Nanobody substitutions against a Pseudomonas DUF3077 protein

The starting design is a nanobody set against a mostly helical surface of its target, a DUF3077 domain-containing protein from Pseudomonas.

Target sequence: MTTDHDLKTVGKTLFGRYDAENIPLFSVSAGVSIEEALEHASCLMGCVRELTLVDSMGDEADVRVWSAHYLGEMAKAIIDDVTIGLKHSRTRP

Starting nanobody: DVQLVESGGGLVQAGGSLRLSCAASGFNYYDLFSYWGRQAPGKGREWVSGIIPAGGSTAYASSVKGRFTISRDNAKNTLYLQMNNLKPEDTALYYCVKFVAIRDPSTGRLQHFVYWGQGTQVTVSS

This is the structural model for those sequences.
Amino acid sequence: MTTDHDLKTVGKTLFGRYDAENIPLFSVSAGVSIEEALEHASCLMGCVRELTLVDSMGDEADVRVWSAHYLGEMAKAIIDDVTIGLKHSRTRP
Amino acid sequence: DVQLVESGGGLVQAGGSLRLSCAASGFNYYDLFSYWGRQAPGKGREWVSGIIPAGGSTAYASSVKGRFTISRDNAKNTLYLQMNNLKPEDTALYYCVKFVAIRDPSTGRLQHFVYWGQGTQVTVSS
């Protein structure tokens, strides 16, 4: 029986689709503990929160929106990969 | 602890170039996002350019796109801003900002922090 701290990222989540062919450039690294992976996702979302605050909205909203989008994409990819790993652990013999 | 030290500012004539550096010190942190900002006298802060260390994705304010280039040297832990075709309206205090994740030794938790440099003055004369 696998506990949460024994579970790892599976490396199946691809992201970074920036060209016309929609080919992903990046994947989540396999073998990272679920706790550490979620901590990174939490830190990335903390950055997104700060980047979207009104007081930081100067006259360059495009740069802040781009930054929040990219960091959010990374956080989502981590969470999705963790979710895949959790589903796989429930189906293992 | 992380410290950021900017350099490379100075006085330059319009049309000239400068290269700013932001040297980061410290160990045991994850570099999440970095950017250059600037503040002209009597004006609010303006985002100039950002870079995500993983993959090297970059973004620029419309006012500097095509003239400024952000880059990193991972081995030296240094952020750069190459500024070409400088204009008097580029005159400002330029500062780097770094978003990092650090594991707090007292709690064992990974937390994000934002560090600011003191800035380097760029003055563009007509």
């Amino acid at each position: 029986m696998t506990t949460d701290h024994d579970l790892k990222t599976v490396g199946k989540t691809l992201f970074g689709r920036y060209d016309a062919e929609n080919i992903p450039l990046f994947s989540v690294s396999a073998g990272v503990s679920i706790e550490e992976a979620l901590e990174h996702a939490s830190c990335l979302m903390g950055c997104v929160r700060e980047l979207t605050l009104v007081d930081s909205m100067g006259d360059e909203a495009d740069v802040r929106v781009w930054s929040a989008h990219y960091l959010g994409e990374m956080a989502k990819a981590i969470i999705d990969d963790v979710t895949i790993g959790l589903k796989h652990s429930r189906t293992r013999p | 602890d992380v410290q950021l030290v900017e350099s490379g500012g100075g006085l330059v004539q319009a049309g000239g170039s400068l290269r700013l550096s932001c040297a980061a010190s410290g160990f045991n942190y994850y570099d999440l996002f970095s950017y250059w900002g600037r503040q002209a006298p009597g004006k609010g802060r303006e985002w100039v350019s950002g870079i995500i260390p993983a993959g090297g994705s970059t973004a620029y304010a419309s006012s500097v796109k095509g003239r400024f280039t952000i880059s990193r040297d991972n081995a030296k832990n240094t952020l750069y801003l190459q500024m070409n075709n400088l204009k008097p309206e580029d005159t400002a205090l330029y500062y780097c900002v770094k978003f990092v994740a650090i594991r707090d030794p007292s709690t064992g938790r990974l937390q994000h922090f934002v560090y600011w440099g003191q800035g380097t003055q760029v003055t563009v004369s007509s």

Residues are numbered sequentially along each chain, without an antibody numbering scheme. The binder's CDR1 and CDR3 loops cover the target from Glu39 to Leu51, with CDR1 also reaching Ser67 and Leu71. CDR2 lies along target Val63, Trp66 and Tyr70, and framework Trp47 sits beside Leu51 and Val63.

All structures and binding outcomes here are computed, not measured. Each variant is made from and compared with the reference, the best design so far, and every substitution is in the binder.

1. What do isoleucine in place of Phe99 and glycine in place of Arg103 do to the strength of the complex? In CDR3, Phe99 rests against target Cys47, Glu50 and Leu51, and Arg103 forms a salt bridge with Glu39. They are predicted to weaken it. The variant cannot be placed reliably, but losing either the ring or the charge could be costly.

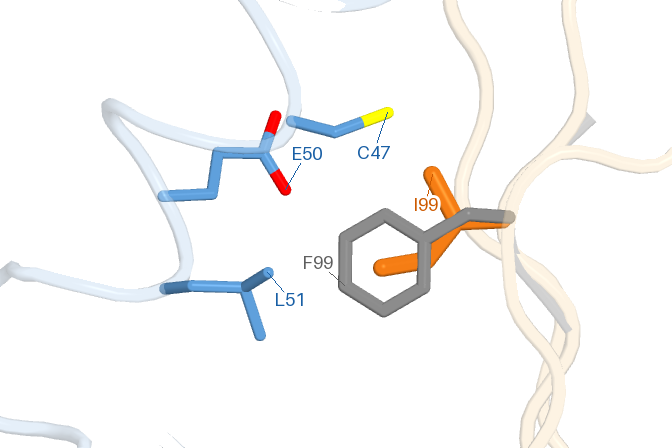
Isoleucine in place of Phe99, overlaid on the earlier pose near target Cys47, Glu50 and Leu51, with the old side chain gray, the new one orange and target residues blue. Throughout, dashed lines are the polar contacts of just the one model drawn; the text follows the consensus of the predictions, so the two can differ.

2. What is the impact on binding strength of arginine in place of Tyr30 and lysine in place of Val114? Tyr30 in CDR1 meets target His40, while Val114 in CDR3 grazes Glu50. Predicted binding strength decreases. The pose is uncertain, and neither new positive charge can be singled out.

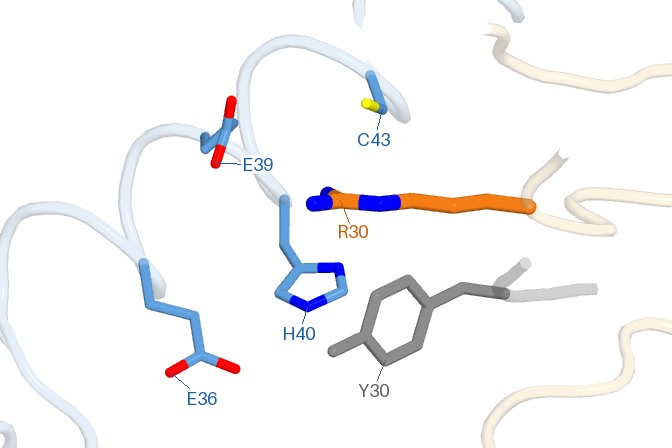
Arginine in place of Tyr30, with target Glu36, Glu39, His40 and Cys43.

3. How does phenylalanine in place of Gly50 affect affinity for the target? This CDR2 glycine just brushes target Val63 and Trp66. Computed affinity decreases. No dependable pose emerges, but there may be too little room for a ring where there was no side chain.

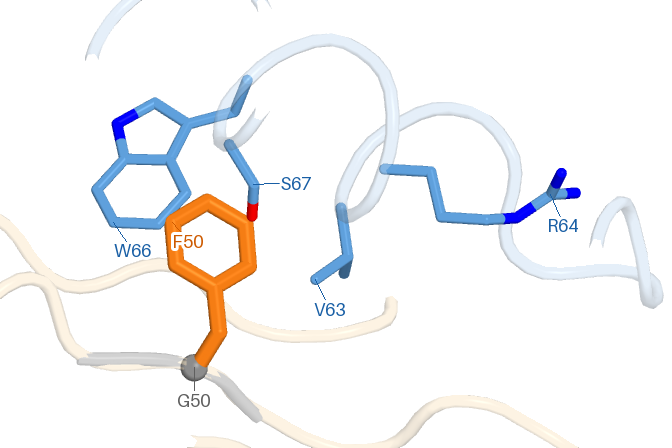
Phenylalanine in place of Gly50, overlaid on the earlier pose near target Val63, Arg64, Trp66 and Ser67.

4. Which direction does binding move with valine in place of Thr58 and leucine in place of Val114? Thr58 in CDR2 and Val114 only skim target Trp66 and Glu50, respectively. Downward, in the prediction. The variant's placement is unclear, and such marginal original contacts do not explain the loss.

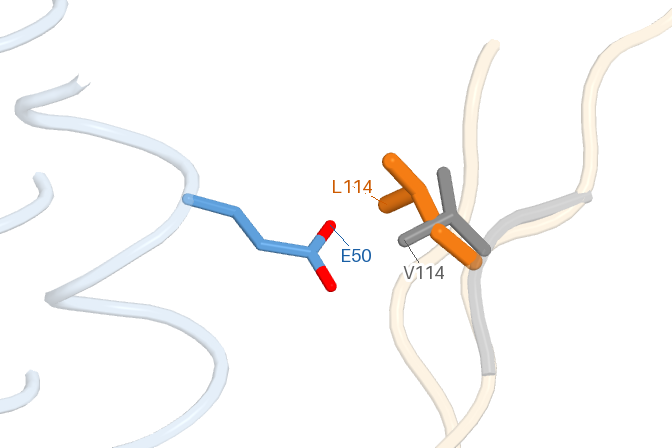
Leucine in place of Val114, overlaid on the earlier pose near target Glu50.

5. What do leucine in place of Ile52 and arginine in place of Leu110 do to the complex? Ile52 in CDR2 leans on target Trp66 and Tyr70, and Leu110 in CDR3 on Glu39, His40 and Cys43. They are expected to weaken it. Without a trustworthy pose, altered shape at 52 and a charge replacing nonpolar packing at 110 both remain possible causes.

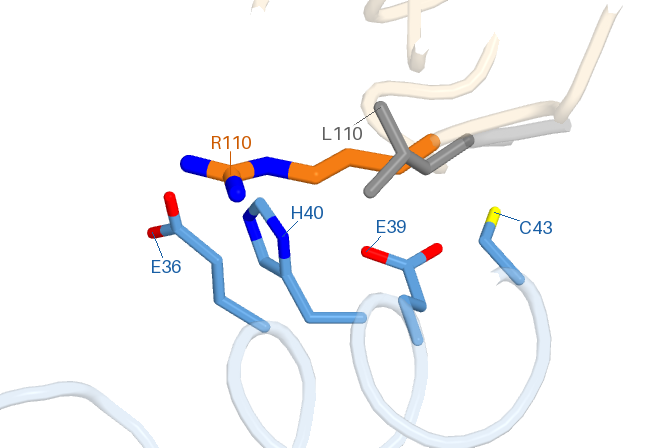
Arginine in place of Leu110, overlaid on the earlier pose near target Glu36, Glu39, His40 and Cys43.

6. What impact do serine in place of Phe33 and tryptophan in place of Ile52 have on binding strength? Phe33 in CDR1 nestles among target Leu51, Ser67 and Leu71, and Ile52 meets Trp66 and Tyr70. Modelled binding strength decreases. The pose is unresolved, though serine could leave a hydrophobic gap and tryptophan could crowd the helix.

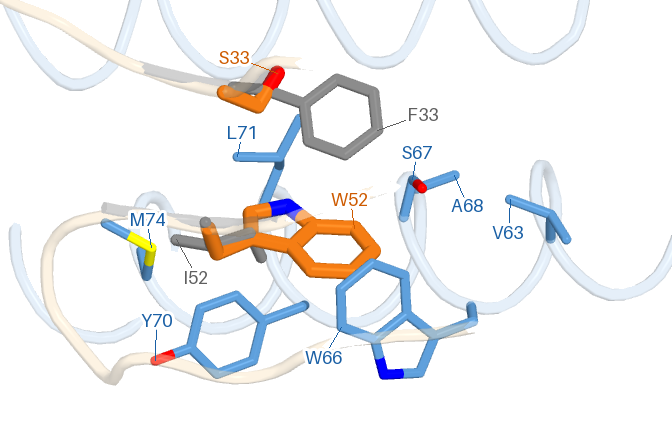
Tryptophan in place of Ile52 and serine in place of Phe33, overlaid on the earlier pose near target Trp66, Ser67, Tyr70 and Leu71.

7. What effect does glycine in place of Ala59 have on affinity? This CDR2 alanine touches target Val63 and Trp66. There is no discernible effect on predicted affinity. Glycine keeps only a faint contact with Trp66, and binder Glu46 no longer sits near the like-charged target Asp59. The methyl group may matter little, or eased repulsion may offset its loss. The reference keeps alanine.

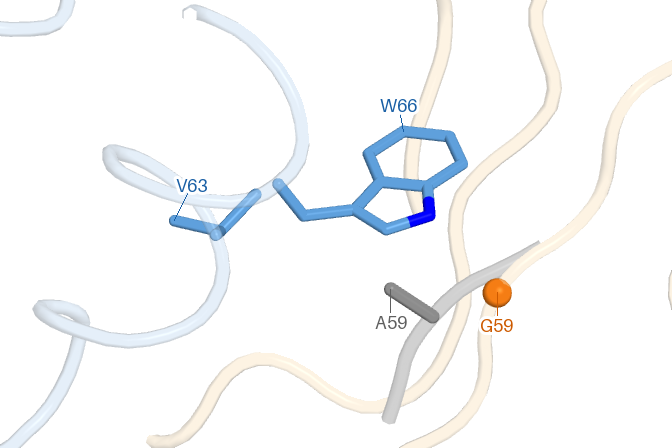
Glycine in place of Ala59, with target Val63 and Trp66.

8. Which way does binding move with tyrosine in place of Phe99 and glutamine in place of His112? Phe99 covers target Cys47, Glu50 and Leu51, while His112 in CDR3 lies along Cys43, Gly46 and Cys47 and hydrogen-bonds to Glu50. Predicted binding stays about flat. Retaining a ring and a hydrogen-bonding group may suffice, but the pose is too uncertain to tell. Neither substitution is kept.

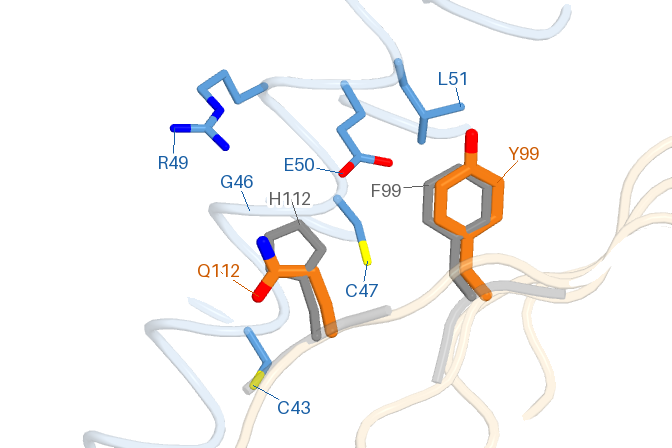
Glutamine in place of His112 and tyrosine in place of Phe99, with target Cys43, Cys47, Glu50 and Leu51.

9. What does glutamate in place of Phe33 do to the strength of the complex? The ring sits against target Leu51, Ser67 and Leu71. The substitution weakens the predicted complex. No reliable pose results, but this lone change suggests that the leucine-lined patch prefers a hydrophobic ring to a charge.

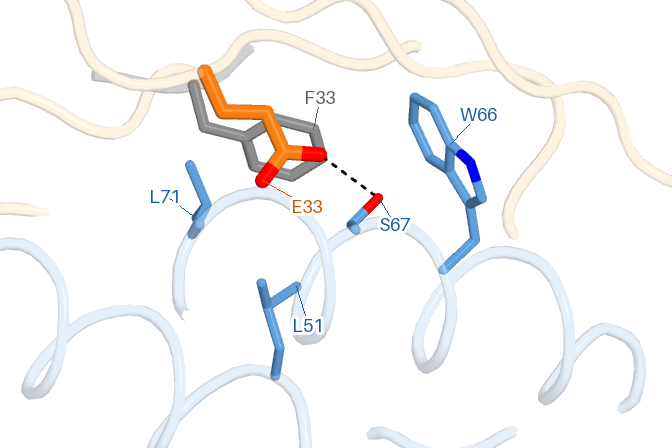
Glutamate in place of Phe33, with target Leu51, Trp66, Ser67 and Leu71.

10. How does binding strength respond to leucine in place of both Tyr30 and Arg103? These residues contact target His40 and Glu39, respectively. Computed binding strength decreases. The new contacts are uncertain, but leucine offers neither ring nor salt bridge to this polar end of the site.

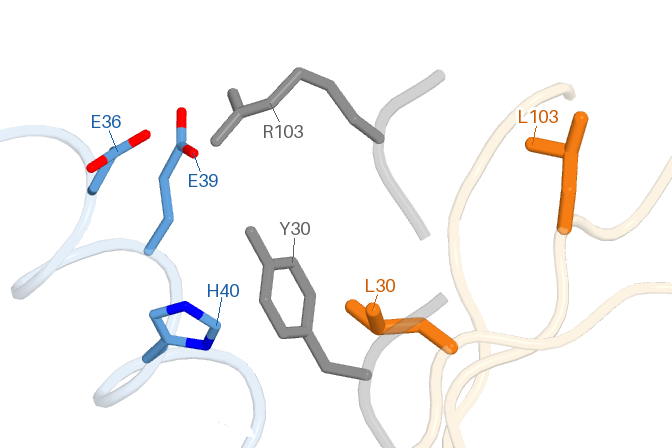
Leucine in place of Tyr30 and Arg103, with target Glu36, Glu39 and His40.

11. How is affinity affected by lysine in place of Arg103 and asparagine in place of Val114? Arg103 pairs with target Glu39, and Val114 lightly meets Glu50. Expected affinity decreases, and the pose is doubtful. Lysine keeps the charge, so arginine's reach and forked tip may matter, although the asparagine could equally be responsible.

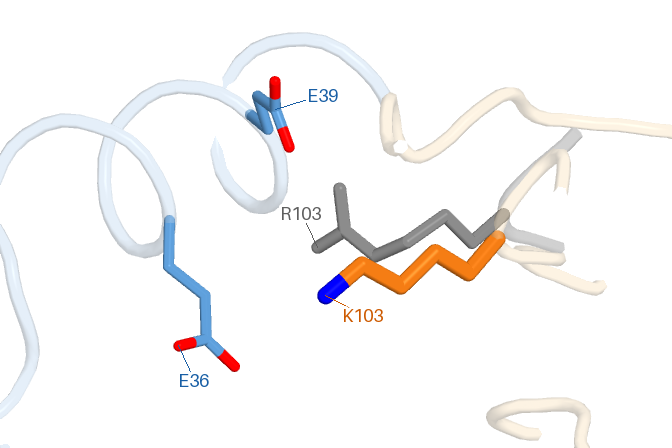
Lysine in place of Arg103, with target Glu36 and Glu39.

12. Which direction does binding take with glycine in place of Phe33 and tyrosine in place of Ala59? Phe33 contacts target Leu51, Ser67 and Leu71, and Ala59 contacts Val63 and Trp66. The prediction moves downward, with no settled pose. Glycine probably leaves the leucine patch uncovered, and tyrosine may be too bulky.

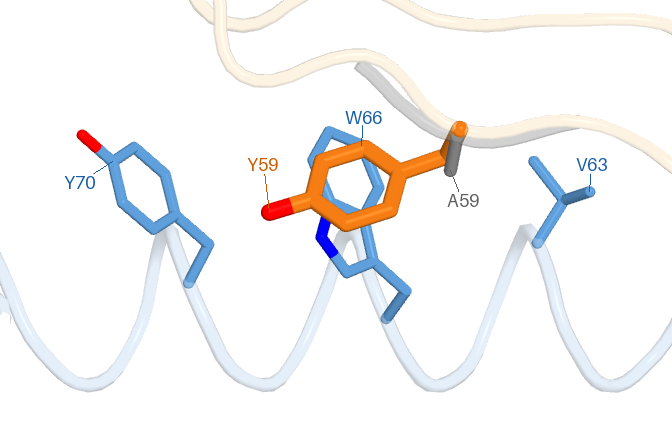
Tyrosine in place of Ala59, overlaid on the earlier pose near target Val63, Trp66 and Tyr70.

13. What do phenylalanine in place of Leu32 and arginine in place of His112 do to the complex? Leu32 in CDR1 touches target Cys43, as does His112, which also reaches Gly46, Cys47 and Glu50. They are predicted to weaken it. The variant's position is unclear, but two larger side chains may crowd the same stretch of helix. The starting design remains the reference.

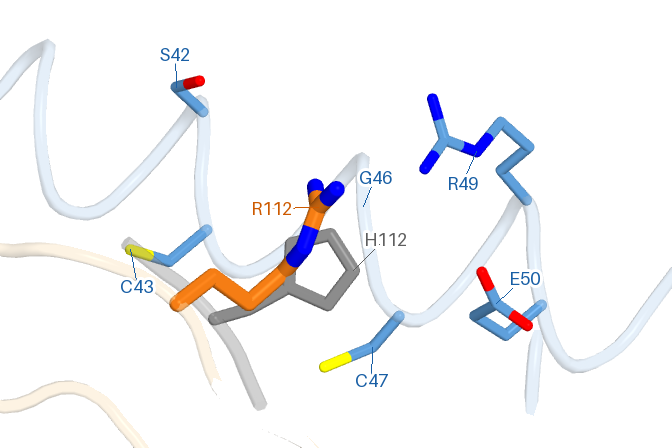
Arginine in place of His112, with target Cys43, Gly46, Cys47 and Glu50.

14. What is the impact on binding strength of isoleucine in place of Gly55 and lysine in place of Val114? Gly55 in CDR2 scarcely reaches target Phe26, and Val114 grazes Glu50. Predicted binding strength increases, and this variant becomes the reference. Ile55 settles against target Phe26, Tyr70 and Met74, while Lys114 stays peripheral. Binder Ser57 gains a hydrogen bond to target Trp66, and binder Arg103 a salt bridge to Glu36. Filling a hydrophobic patch is a plausible cause, though neither substitution is tested alone.

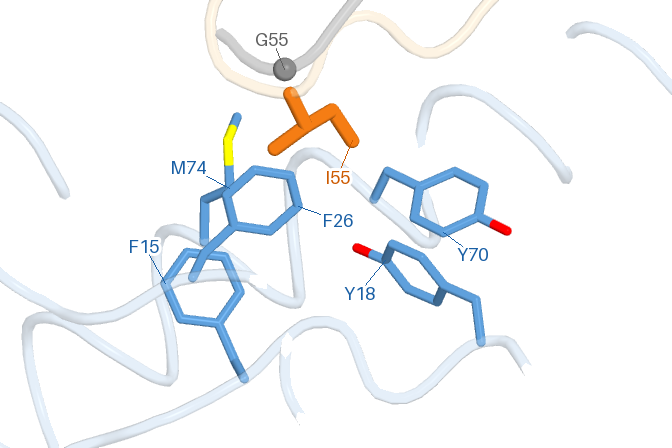
Isoleucine in place of Gly55, with target Phe15, Tyr18, Phe26, Tyr70 and Met74.

15. What effect do tyrosine in place of Ser57 and arginine in place of Gln111 have on affinity? Ser57 in CDR2 touches and hydrogen-bonds to target Trp66, while Gln111 in CDR3 skims Cys43. Modelled affinity increases, and both join the reference. Tyr57 gives up the hydrogen bond but spreads across target Trp66, Ser67 and Tyr70, as binder Phe33, Ile52 and Ala59 lose contact with Trp66. Arg111 remains marginal. Aromatic packing may explain the gain, but the two substitutions cannot be separated.

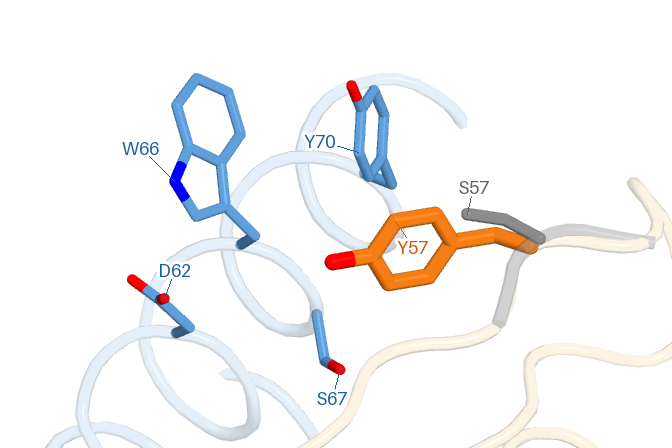
Tyrosine in place of Ser57, with target Asp62, Trp66, Ser67 and Tyr70.

16. Which way does binding move with phenylalanine in place of Ile52 and methionine in place of Ala59? Ile52 now contacts target Ser67, Tyr70, Leu71 and Met74, and Ala59 contacts Asp62 and Val63. Computed binding moves downward, so neither is kept. Phe52 keeps the same partners, while Met59 reaches Trp66 and Tyr70 instead. Despite some gains elsewhere, binder Tyr57 loses target Trp66, and binder Trp47 loses Leu51 and Arg64, suggesting that the extra bulk displaces useful neighbors.

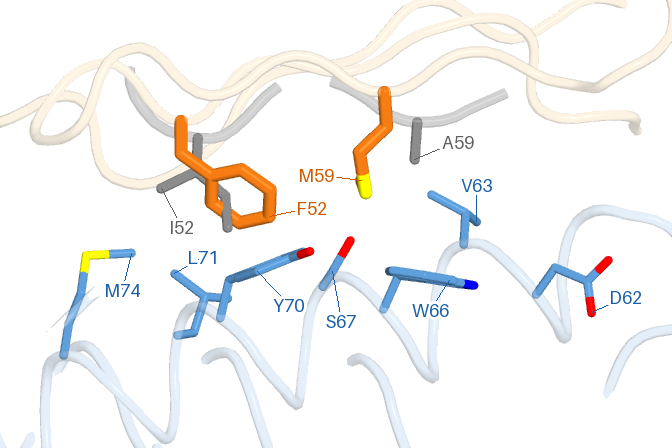
Phenylalanine in place of Ile52 and methionine in place of Ala59, with target Val63, Trp66, Tyr70, Leu71 and Met74.

17. What does leucine in place of His112 do to the strength of the complex? In this reference, the histidine rests on target Cys43 and Gly46 without its earlier hydrogen bond to Glu50. Leucine is predicted to strengthen the complex and is carried forward. It keeps both contacts and adds Cys47. Binder Leu32 gains target Leu44, binder Arg45 gains target Met57, and binder Leu110 trades its Cys43 contact for a backbone hydrogen bond to Glu39. This cysteine and glycine surface probably suits a compact nonpolar side chain.

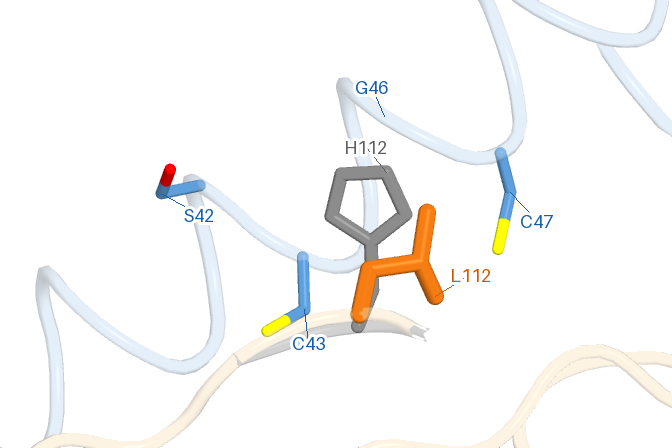
Leucine in place of His112, with target Ser42, Cys43, Gly46 and Cys47.

18. How does valine in place of Leu32 affect binding strength? Leu32 now spans target Cys43, Leu44 and Cys47. Predicted binding strength is essentially unaffected, and the reference keeps leucine. The shorter valine retains only Cys47, and binder Ile52 loses target Met74, but binder Leu110 regains Cys43, perhaps compensating.

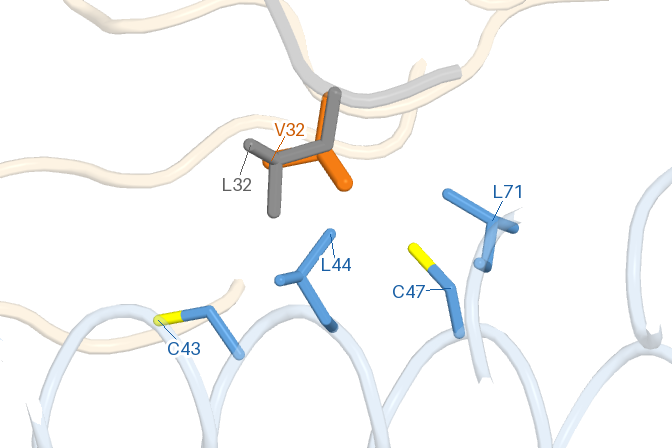
Valine in place of Leu32, with target Cys43, Leu44, Cys47 and Leu71.

The best design overall is variant 17, carrying Ile55, Tyr57, Arg111, Leu112 and Lys114. It is predicted to bind far better than the start, with a confidently modelled interface.

Final nanobody: DVQLVESGGGLVQAGGSLRLSCAASGFNYYDLFSYWGRQAPGKGREWVSGIIPAIGYTAYASSVKGRFTISRDNAKNTLYLQMNNLKPEDTALYYCVKFVAIRDPSTGRLRLFKYWGQGTQVTVSS

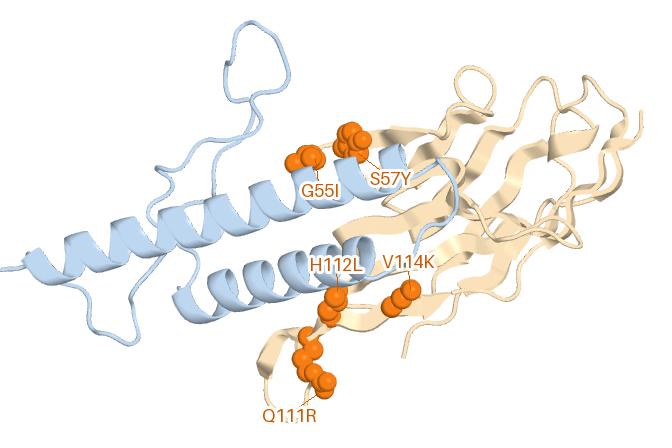
The whole final complex, with the target pale blue, the binder pale orange and side chains that differ from the start as orange spheres.

The predictions favor broad hydrophobic coverage of this target. That means binder Phe33 and Trp47 around target Leu51, Ile52 and Ile55 toward Met74, Tyr57 across Trp66 and Tyr70, and an aromatic at 99 by Cys47. Compact nonpolar side chains at binder positions 32, 110 and 112 suit the helix from His40 to Cys47. At the polar end, the favored design keeps binder Tyr30 against target His40 and binder Arg103 against Glu36 and Glu39. Binder Arg111 and Lys114 are peripheral and of unproven value.

The predictions argue most directly against a negative charge at binder position 33 and a bulky ring at 50. Enlarging 52 or 59, or replacing Tyr30 or Arg103, also looks unfavorable, though that evidence comes only from paired substitutions.